Client: The target is a transcriptional regulator of the Spx/MgsR family: MSYLFVEYPKCTTCKRAKKWLDDHEVDYEDRHIVEKNPTAEELQKWIEKSELPIKKFFNTSGILYKEMNLSQKLKTLSEEEQIELLATNGMLVKRPILVGEDFVLVGFRDEAVWKETLKVNND

The starting nanobody, numbered sequentially along its chain, is: QWQLVESGGGLVQAGGSLRLSCTASGFTVSDNIMGWYRQTAGNEREWVAFILHPRVNIYADSVKGRFTISRDNAKNTVYLQMNSLKPEDTAVYYCAALGAYMISMSWGQGTPVTVSS

Folding the sequences together gives this model.
Amino acid sequence: MSYLFVEYPKCTTCKRAKKWLDDHEVDYEDRHIVEKNPTAEELQKWIEKSELPIKKFFNTSGILYKEMNLSQKLKTLSEEEQIELLATNGMLVKRPILVGEDFVLVGFRDEAVWKETLKVNND
Amino acid sequence: QWQLVESGGGLVQAGGSLRLSCTASGFTVSDNIMGWYRQTAGNEREWVAFILHPRVNIYADSVKGRFTISRDNAKNTVYLQMNSLKPEDTAVYYCAALGAYMISMSWGQGTPVTVSS
Repeated sequence: MSYLFVEYPKCTTCKRAKKWLDDHEVDYEDRHIVEKNPTAEELQKWIEKSELPIKKFFNTSGILYKEMNLSQKLKTLSEEEQIELLATNGMLVKRPILVGEDFVLVGFRDEAVWKETLKVNND
Repeated sequence: QWQLVESGGGLVQAGGSLRLSCTASGFTVSDNIMGWYRQTAGNEREWVAFILHPRVNIYADSVKGRFTISRDNAKNTVYLQMNSLKPEDTAVYYCAALGAYMISMSWGQGTPVTVSS
């Protein structure tokens, strides 16, 4: 019943998502995306469960994404290679990630998606 | 203390070759993303090549087919073999590392390369 919340504590978006989870009394395990970075096996499963394209799992606003010129170079990598790259360093991975039994949510742009997925009914 | 020490730079004529070396201490090159960047006067550093930690090498379009990145884990060293050098390859070349627990790149001090026409 406890969700897995994968996040970077210094990230403003992650702080908002964590507060939202706490305010709605959602049970979750907090996992540091850098210190306990996602494995290739986890990413494979999460991408499948999320039904999102792999590119949604990249932290495209991050400094490393820009420094490594990934906007151009991802076009030359297979999906397996992209998963392996994401697994090398958690700062490359989009955060936060919320992992449930039958869903994976990536990013916290619109809390309405989280609200509907978790079936939290309040106002 | 993580340290990266580049060597092998110098002066070479166009069409020539150089091999740059980057020796790491304080960490293992096989466990990390390793790469080469370069910087020309008045410009930001640009990436040249990476060894990604699952055996994938990627290159900037300007160096594909001419440069090869590799590593020797026994020597804890990463190499950049630069062939068919052009004057526009003149730059200071930096070794860079990104480990699993790092939030930013670690840099060496740079090794200058000059390609004369």

Consultant: All the structures and binding effects discussed here are computed rather than measured.

Client: What happens with Y59->R in CDR2 and I103->E in CDR3?

Consultant: This mutant ranks lower than the start, which remains the current lead. Binder Y59 has no lasting contact to lose, but I103 rests against the target's M91. The mutant cannot be placed reliably; a charge beside that nonpolar methionine is a plausible cause, though the edits are not separated.

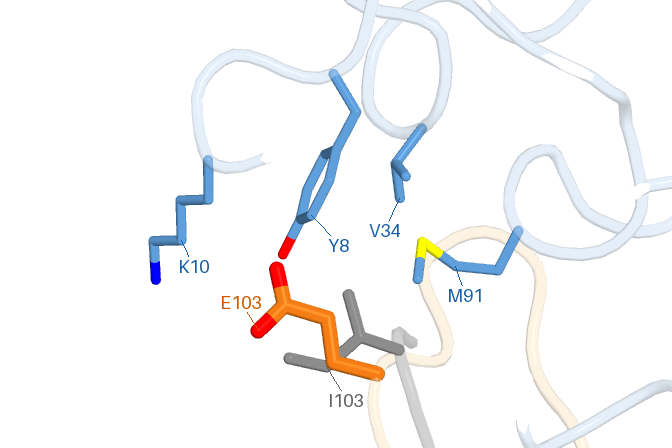
I103->E overlaid on the earlier pose near target Y8, K10, V34 and M91, with the old side chain gray, the new one orange and target residues blue. Dashes in these pictures mark polar contacts in a single prediction; the text goes by what most predictions agree on, which may be fewer bonds.

Client: How about V56->T in CDR2?

Consultant: It ranks about the same and is not kept. Valine lies against the target's E81, while the similarly sized but more polar threonine only grazes target E84. Elsewhere, binder Y101 gains contact with target V34 and binder M105 loses target L64, changes that may offset each other.

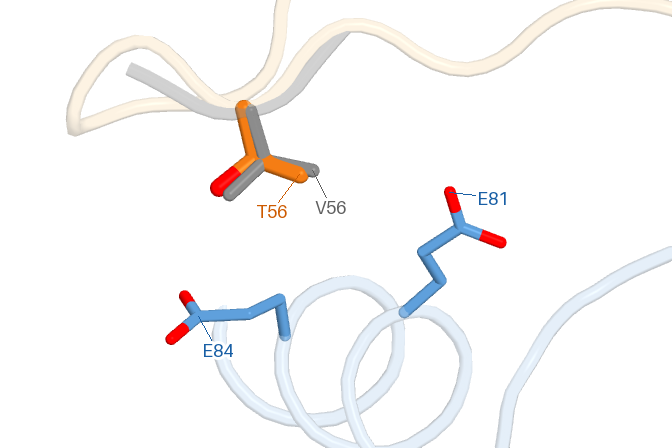
V56->T beside target E81 and E84, with the old binder overlaid on the new pose.

Client: And Y101->L with M102->Y, both in CDR3?

Consultant: That pair is predicted to bind more weakly. In the current lead, Y101 leans on the target's E35, and the backbone of M102 hydrogen-bonds to target N89. Losing one ring and adding another next door may disturb this stretch, but there is no dependable pose to confirm it.

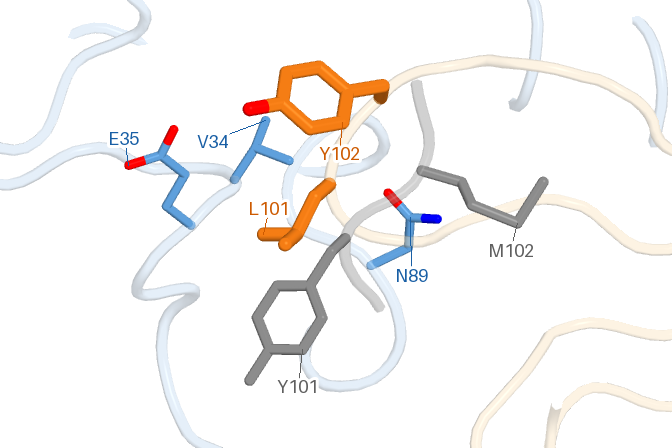
Y101->L and M102->Y with target V34, E35 and N89.

Client: What do G99->E and I103->L do in the same loop?

Consultant: The mutant ranks lower. Binder G99 ordinarily bonds through its backbone to target N89, and I103 meets target M91. Glutamate may crowd a spot suited to glycine, or leucine's different branching may fit the methionine less well. With the new pose uncertain, both remain guesses.

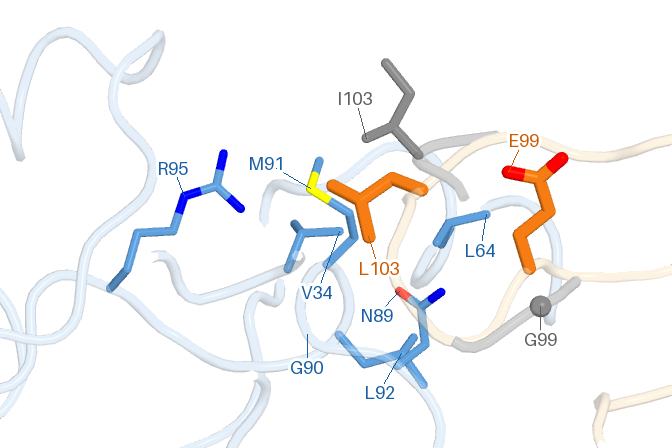
G99->E and I103->L overlaid on the earlier pose, among target V34, L64, N89, M91 and their neighbors.

Client: Suppose V56->T is combined with M102->Q in CDR3.

Consultant: This mutant is predicted to bind more tightly and becomes the current lead, carrying both edits. Position 56 gives up its contact with target E81, Q102 keeps the backbone bond to target N89, and binder Y101 picks up target V34. Since V56->T alone changes little, glutamine is the likelier contributor, although its unchanged contact does not explain why.

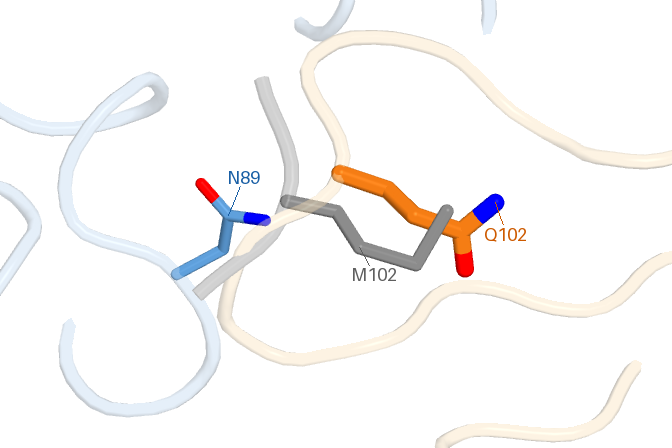
M102->Q next to target N89.

Client: What if that position then takes Q102->R?

Consultant: It ranks lower, so glutamine stays. Both residues make the same backbone hydrogen bond to the target's N89, leaving the difference unexplained by contacts. Arginine's greater size or positive charge may be less suitable here.

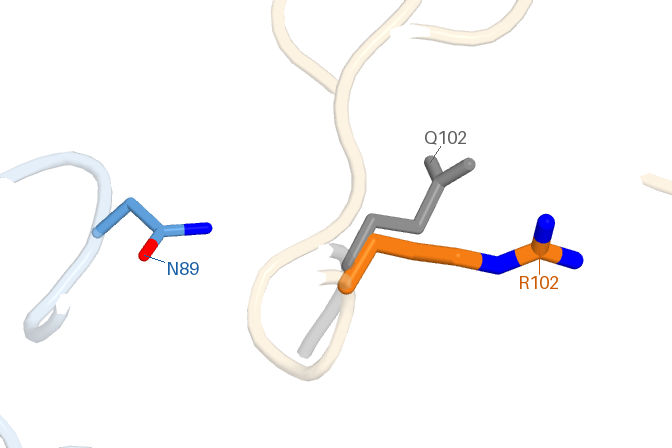
Q102->R next to target N89.

Client: How does G99->I fare with S104->T, also in CDR3?

Consultant: The model has it binding more weakly. In the current lead, G99 bonds to target N89, while S104 just brushes target I63, L64 and E67. No trustworthy pose emerges for the mutant. Both edits add branching near the backbone, which could restrict the shapes the loop can adopt.

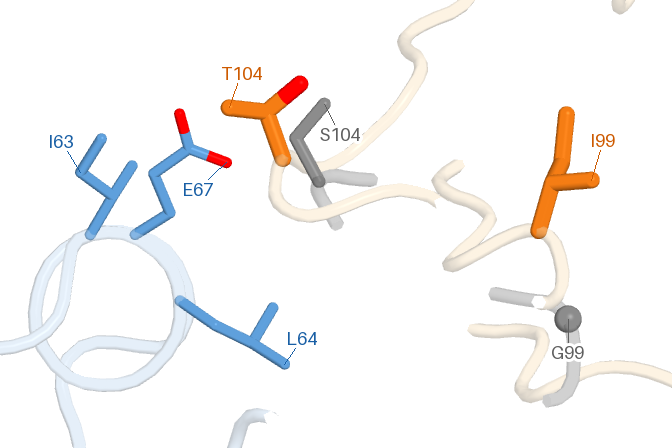
G99->I and S104->T with target I63, L64 and E67.

Client: And N57->K in CDR2?

Consultant: The ranking is essentially unchanged, and the edit is left out. Asparagine and lysine alike only skim the target's E81. Lysine could in principle pair with that glutamate, but no salt bridge appears.

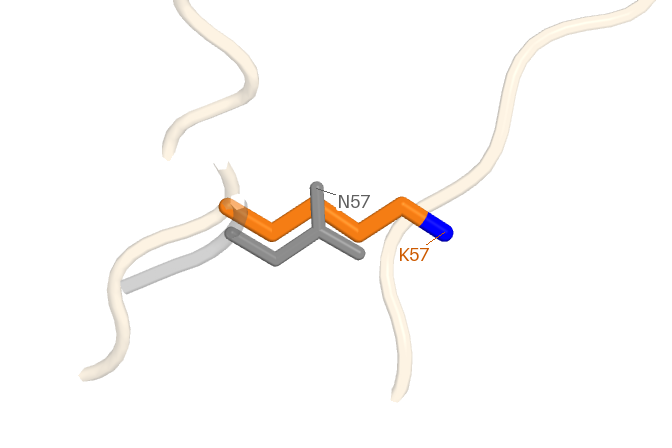
N57->K, with no target residue near enough to be drawn.

Client: What about A100->I and I103->R in CDR3?

Consultant: This mutant ranks far lower. Before the edits, the backbone of A100 bonds to target N89 and I103 sits on target M91; afterward, the binder has no reliable placement. Arginine would put a charge into a nonpolar contact, and isoleucine might strain the loop, so either could be responsible.

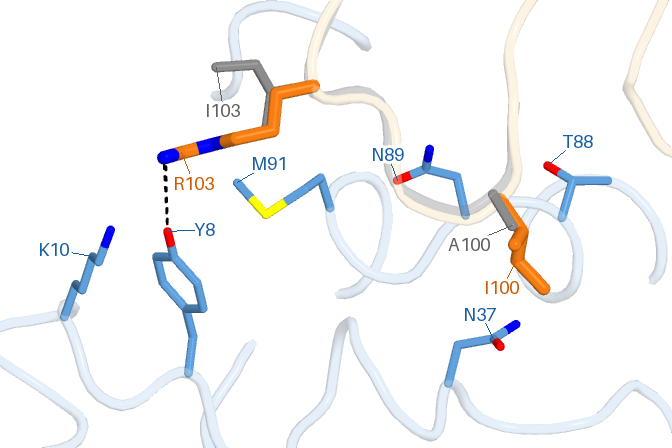
A100->I and I103->R with target Y8, K10, N37, T88, N89 and M91.

Client: Take I33->R in CDR1 together with L98->D in CDR3.

Consultant: That mutant is predicted to bind far more weakly. In the current lead, I33 presses on the target's T88, and L98 on target L64 and N89. The mutant's pose is unresolved, but both edits replace hydrophobic packing groups with charges, which are generally costly to take out of water.

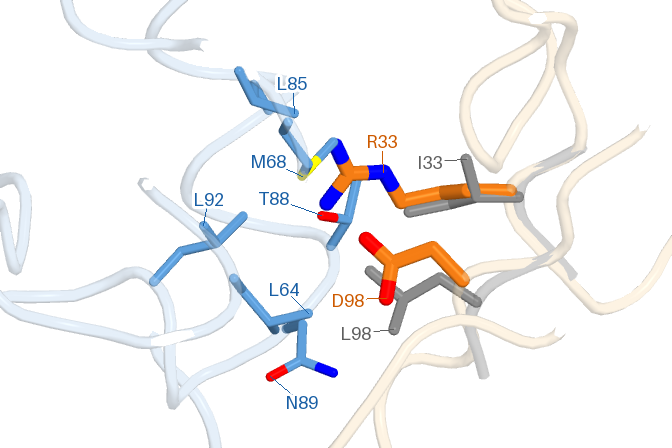
I33->R and L98->D overlaid on the earlier pose near target L64, M68, L85, T88, N89 and L92.

Client: What comes of L98->A with Q102->Y?

Consultant: It ranks lower. Alanine still touches target L64 but no longer reaches target N89, and Y102 lacks glutamine's backbone bond to that asparagine. Binder A100 loses its bond there too, and I103 leaves target M91, although Y101 gains a hydrogen bond to target E35. Together, the edits appear to loosen much of CDR3.

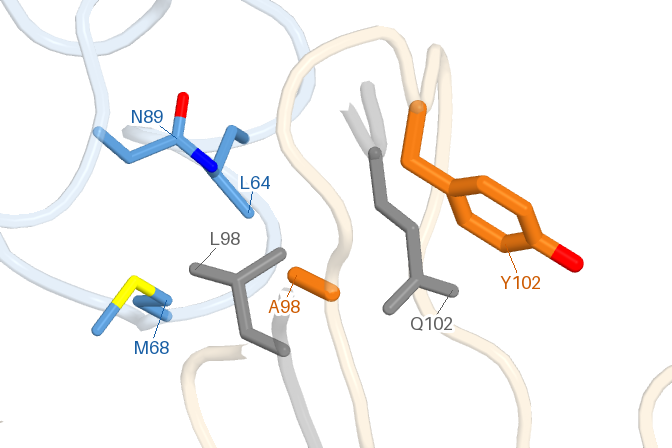
L98->A and Q102->Y with target L64, M68 and N89.

Client: And H53->N in CDR2 with A100->K in CDR3?

Consultant: This mutant is predicted to bind far more tightly, and both edits enter the current lead. Where histidine hardly reaches the target's E84, asparagine's amide hydrogen-bonds to it. K100 preserves the backbone bond to target N89. In the binder's framework, E46 gains a salt bridge to target K73, and W47 settles against target M68 and bonds to its backbone, while in CDR3 Y101 lets go of target V34. The whole binder may be better seated, but neither edit can be credited alone.

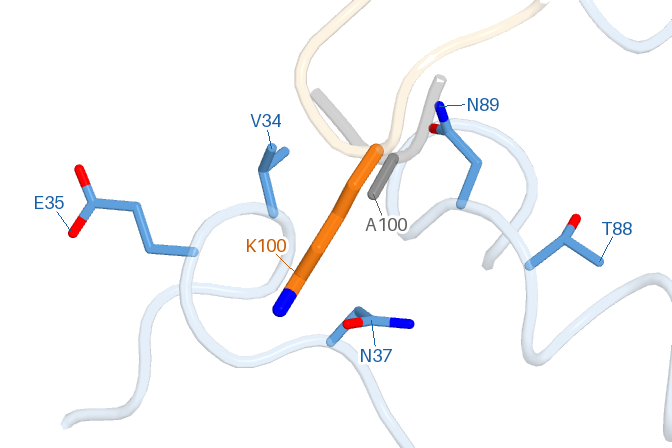
A100->K with target V34, E35, N37, T88 and N89.

Client: How do I58->Y in CDR2 and S104->Y in CDR3 compare with that?

Consultant: They rank far lower. I58 lies against target L77 and E81, whereas Y58 meets target M68 and L85 in a shifted pose. Y104 retains only a faint touch on target I63. Binder I33 moves from target T88 to L64, and binder R45 loses its bond to target N69. At target E67, binder Y37 trades its bond to the backbone for one to the side chain, and F50 gains contact. The added bulk of one or both rings may force this rearrangement.

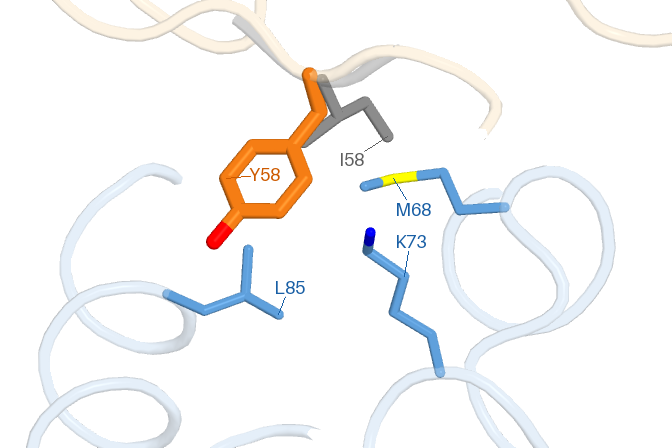
I58->Y near target M68, K73 and L85, with the old binder overlaid on the new pose.

Client: What does I58->H do by itself?

Consultant: It ranks about level, so isoleucine stays. Histidine keeps the packing against target L77 and hydrogen-bonds to target E81. Other contacts are traded: binder Y37 switches its bond from the target's E67 backbone to K73, for example, while binder E46 loses its salt bridge. Gains and losses seem to balance.

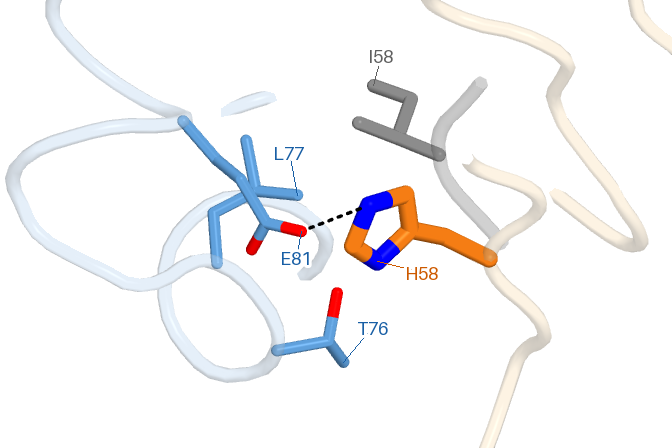
I58->H with target T76, L77 and E81.

Client: And T56->K paired with G99->S?

Consultant: Predicted binding is about the same, and neither edit is kept. T56 now rests on target E84; lysine keeps that contact and adds target E81 and a salt bridge to target E80. Serine retains glycine's backbone bond to target N89, suggesting that a small side chain fits. Binder K100 loses its bond to that asparagine and gains one to the backbone of target E35. The extra contacts bring no evident net benefit.

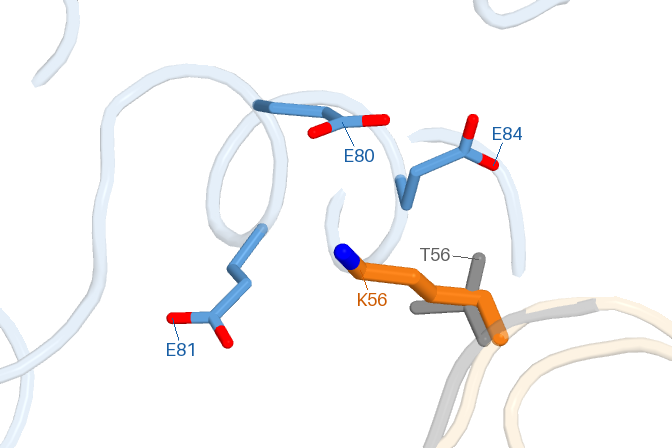
T56->K with target E80, E81 and E84.

Client: What about N57->F in CDR2?

Consultant: It ranks higher and joins the current lead. Like asparagine, phenylalanine makes only glancing contact with the target's E81. Farther off, binder K100 gains a hydrogen bond to the backbone of target E35, and binder W47 loses contact with target L77. The local contacts do not explain the gain, which might reflect an indirect effect on loop shape.

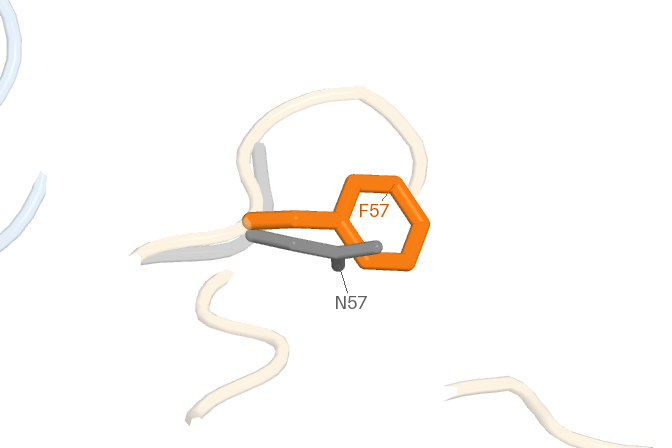
N57->F, with no target residue close enough to be shown.

Client: How does I58->D fare alongside K100->Y?

Consultant: The mutant is predicted to bind far more weakly. In the current lead, I58 covers target L77 and E81, while K100 lies along target E35 and bonds to its backbone and to target N89. The mutant cannot be positioned with confidence. Aspartate would plausibly lose the packing and repel target E81, and tyrosine may not reproduce lysine's fit.

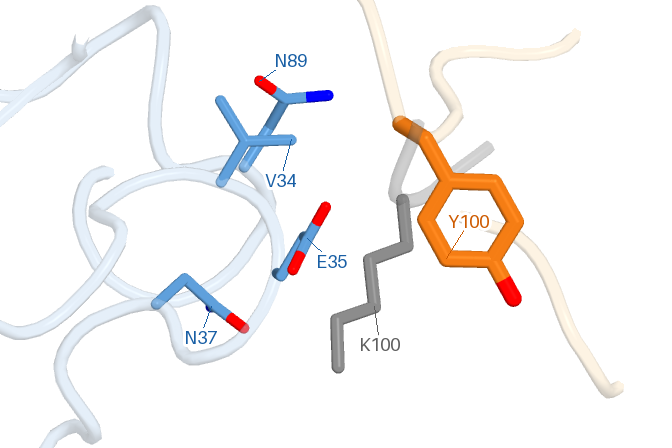
K100->Y overlaid on the earlier pose near target V34, E35, N37 and N89.

Client: And F50->D in CDR2 with L98->Q in CDR3?

Consultant: It ranks lower, leaving the current lead in place. Binder F50 sits against target M68, whereas aspartate forms a salt bridge with target K73. Q98 keeps target L64 but exchanges target N89 for M68. Binder W47 loses its hold on that methionine and Y37 its bond to the target's E67 backbone, though both find other partners. The new contacts apparently do not make up for those lost.

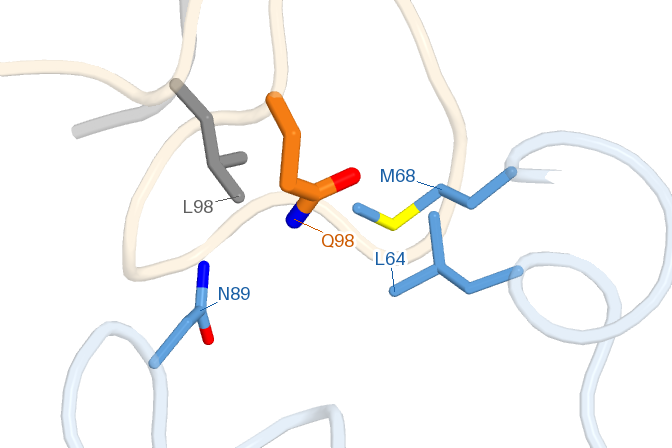
L98->Q with target L64, M68 and N89.

Client: Which design is best overall?

Consultant: The one carrying H53->N, V56->T, N57->F, A100->K and M102->Q. It is predicted to bind far more tightly than the start, with a confidently modelled interface. Its sequence is: QWQLVESGGGLVQAGGSLRLSCTASGFTVSDNIMGWYRQTAGNEREWVAFILNPRTFIYADSVKGRFTISRDNAKNTVYLQMNSLKPEDTAVYYCAALGKYQISMSWGQGTPVTVSS

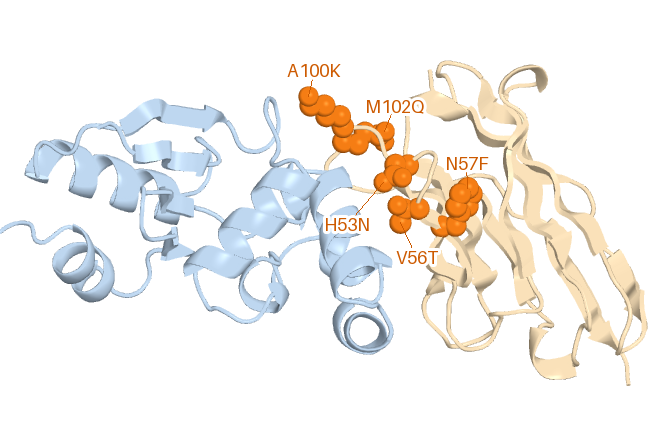
The whole final complex, with the target pale blue, the binder pale orange and side chains that differ from the start as orange spheres.

Client: So what does this target want from a binder?

Consultant: The predictions favor a CDR3 whose backbone bonds to target N89 at binder positions 99, 100 and 102. That goes with a small residue at 99, lysine at 100 reaching target E35 alongside Y101, and glutamine at 102. Hydrophobic side chains flank this stretch, with L98 on target L64 and I103 on target M91.

They also favor the binder's aromatic Y37, W47 and F50 around target E67 and M68, I33 on target T88, and isoleucine or histidine at 58 against target L77. N53 supplies a hydrogen bond to target E84, position 56 is tolerant, and phenylalanine is preferred at 57 for unclear reasons.

They disfavor charges at the binder's hydrophobic positions 33, 50, 58, 98 and 103, larger residues at 99, arginine or tyrosine at 102, and paired tyrosines at 58 and 104. Most of that evidence comes from double mutants, so the blame for any one edit is usually an inference.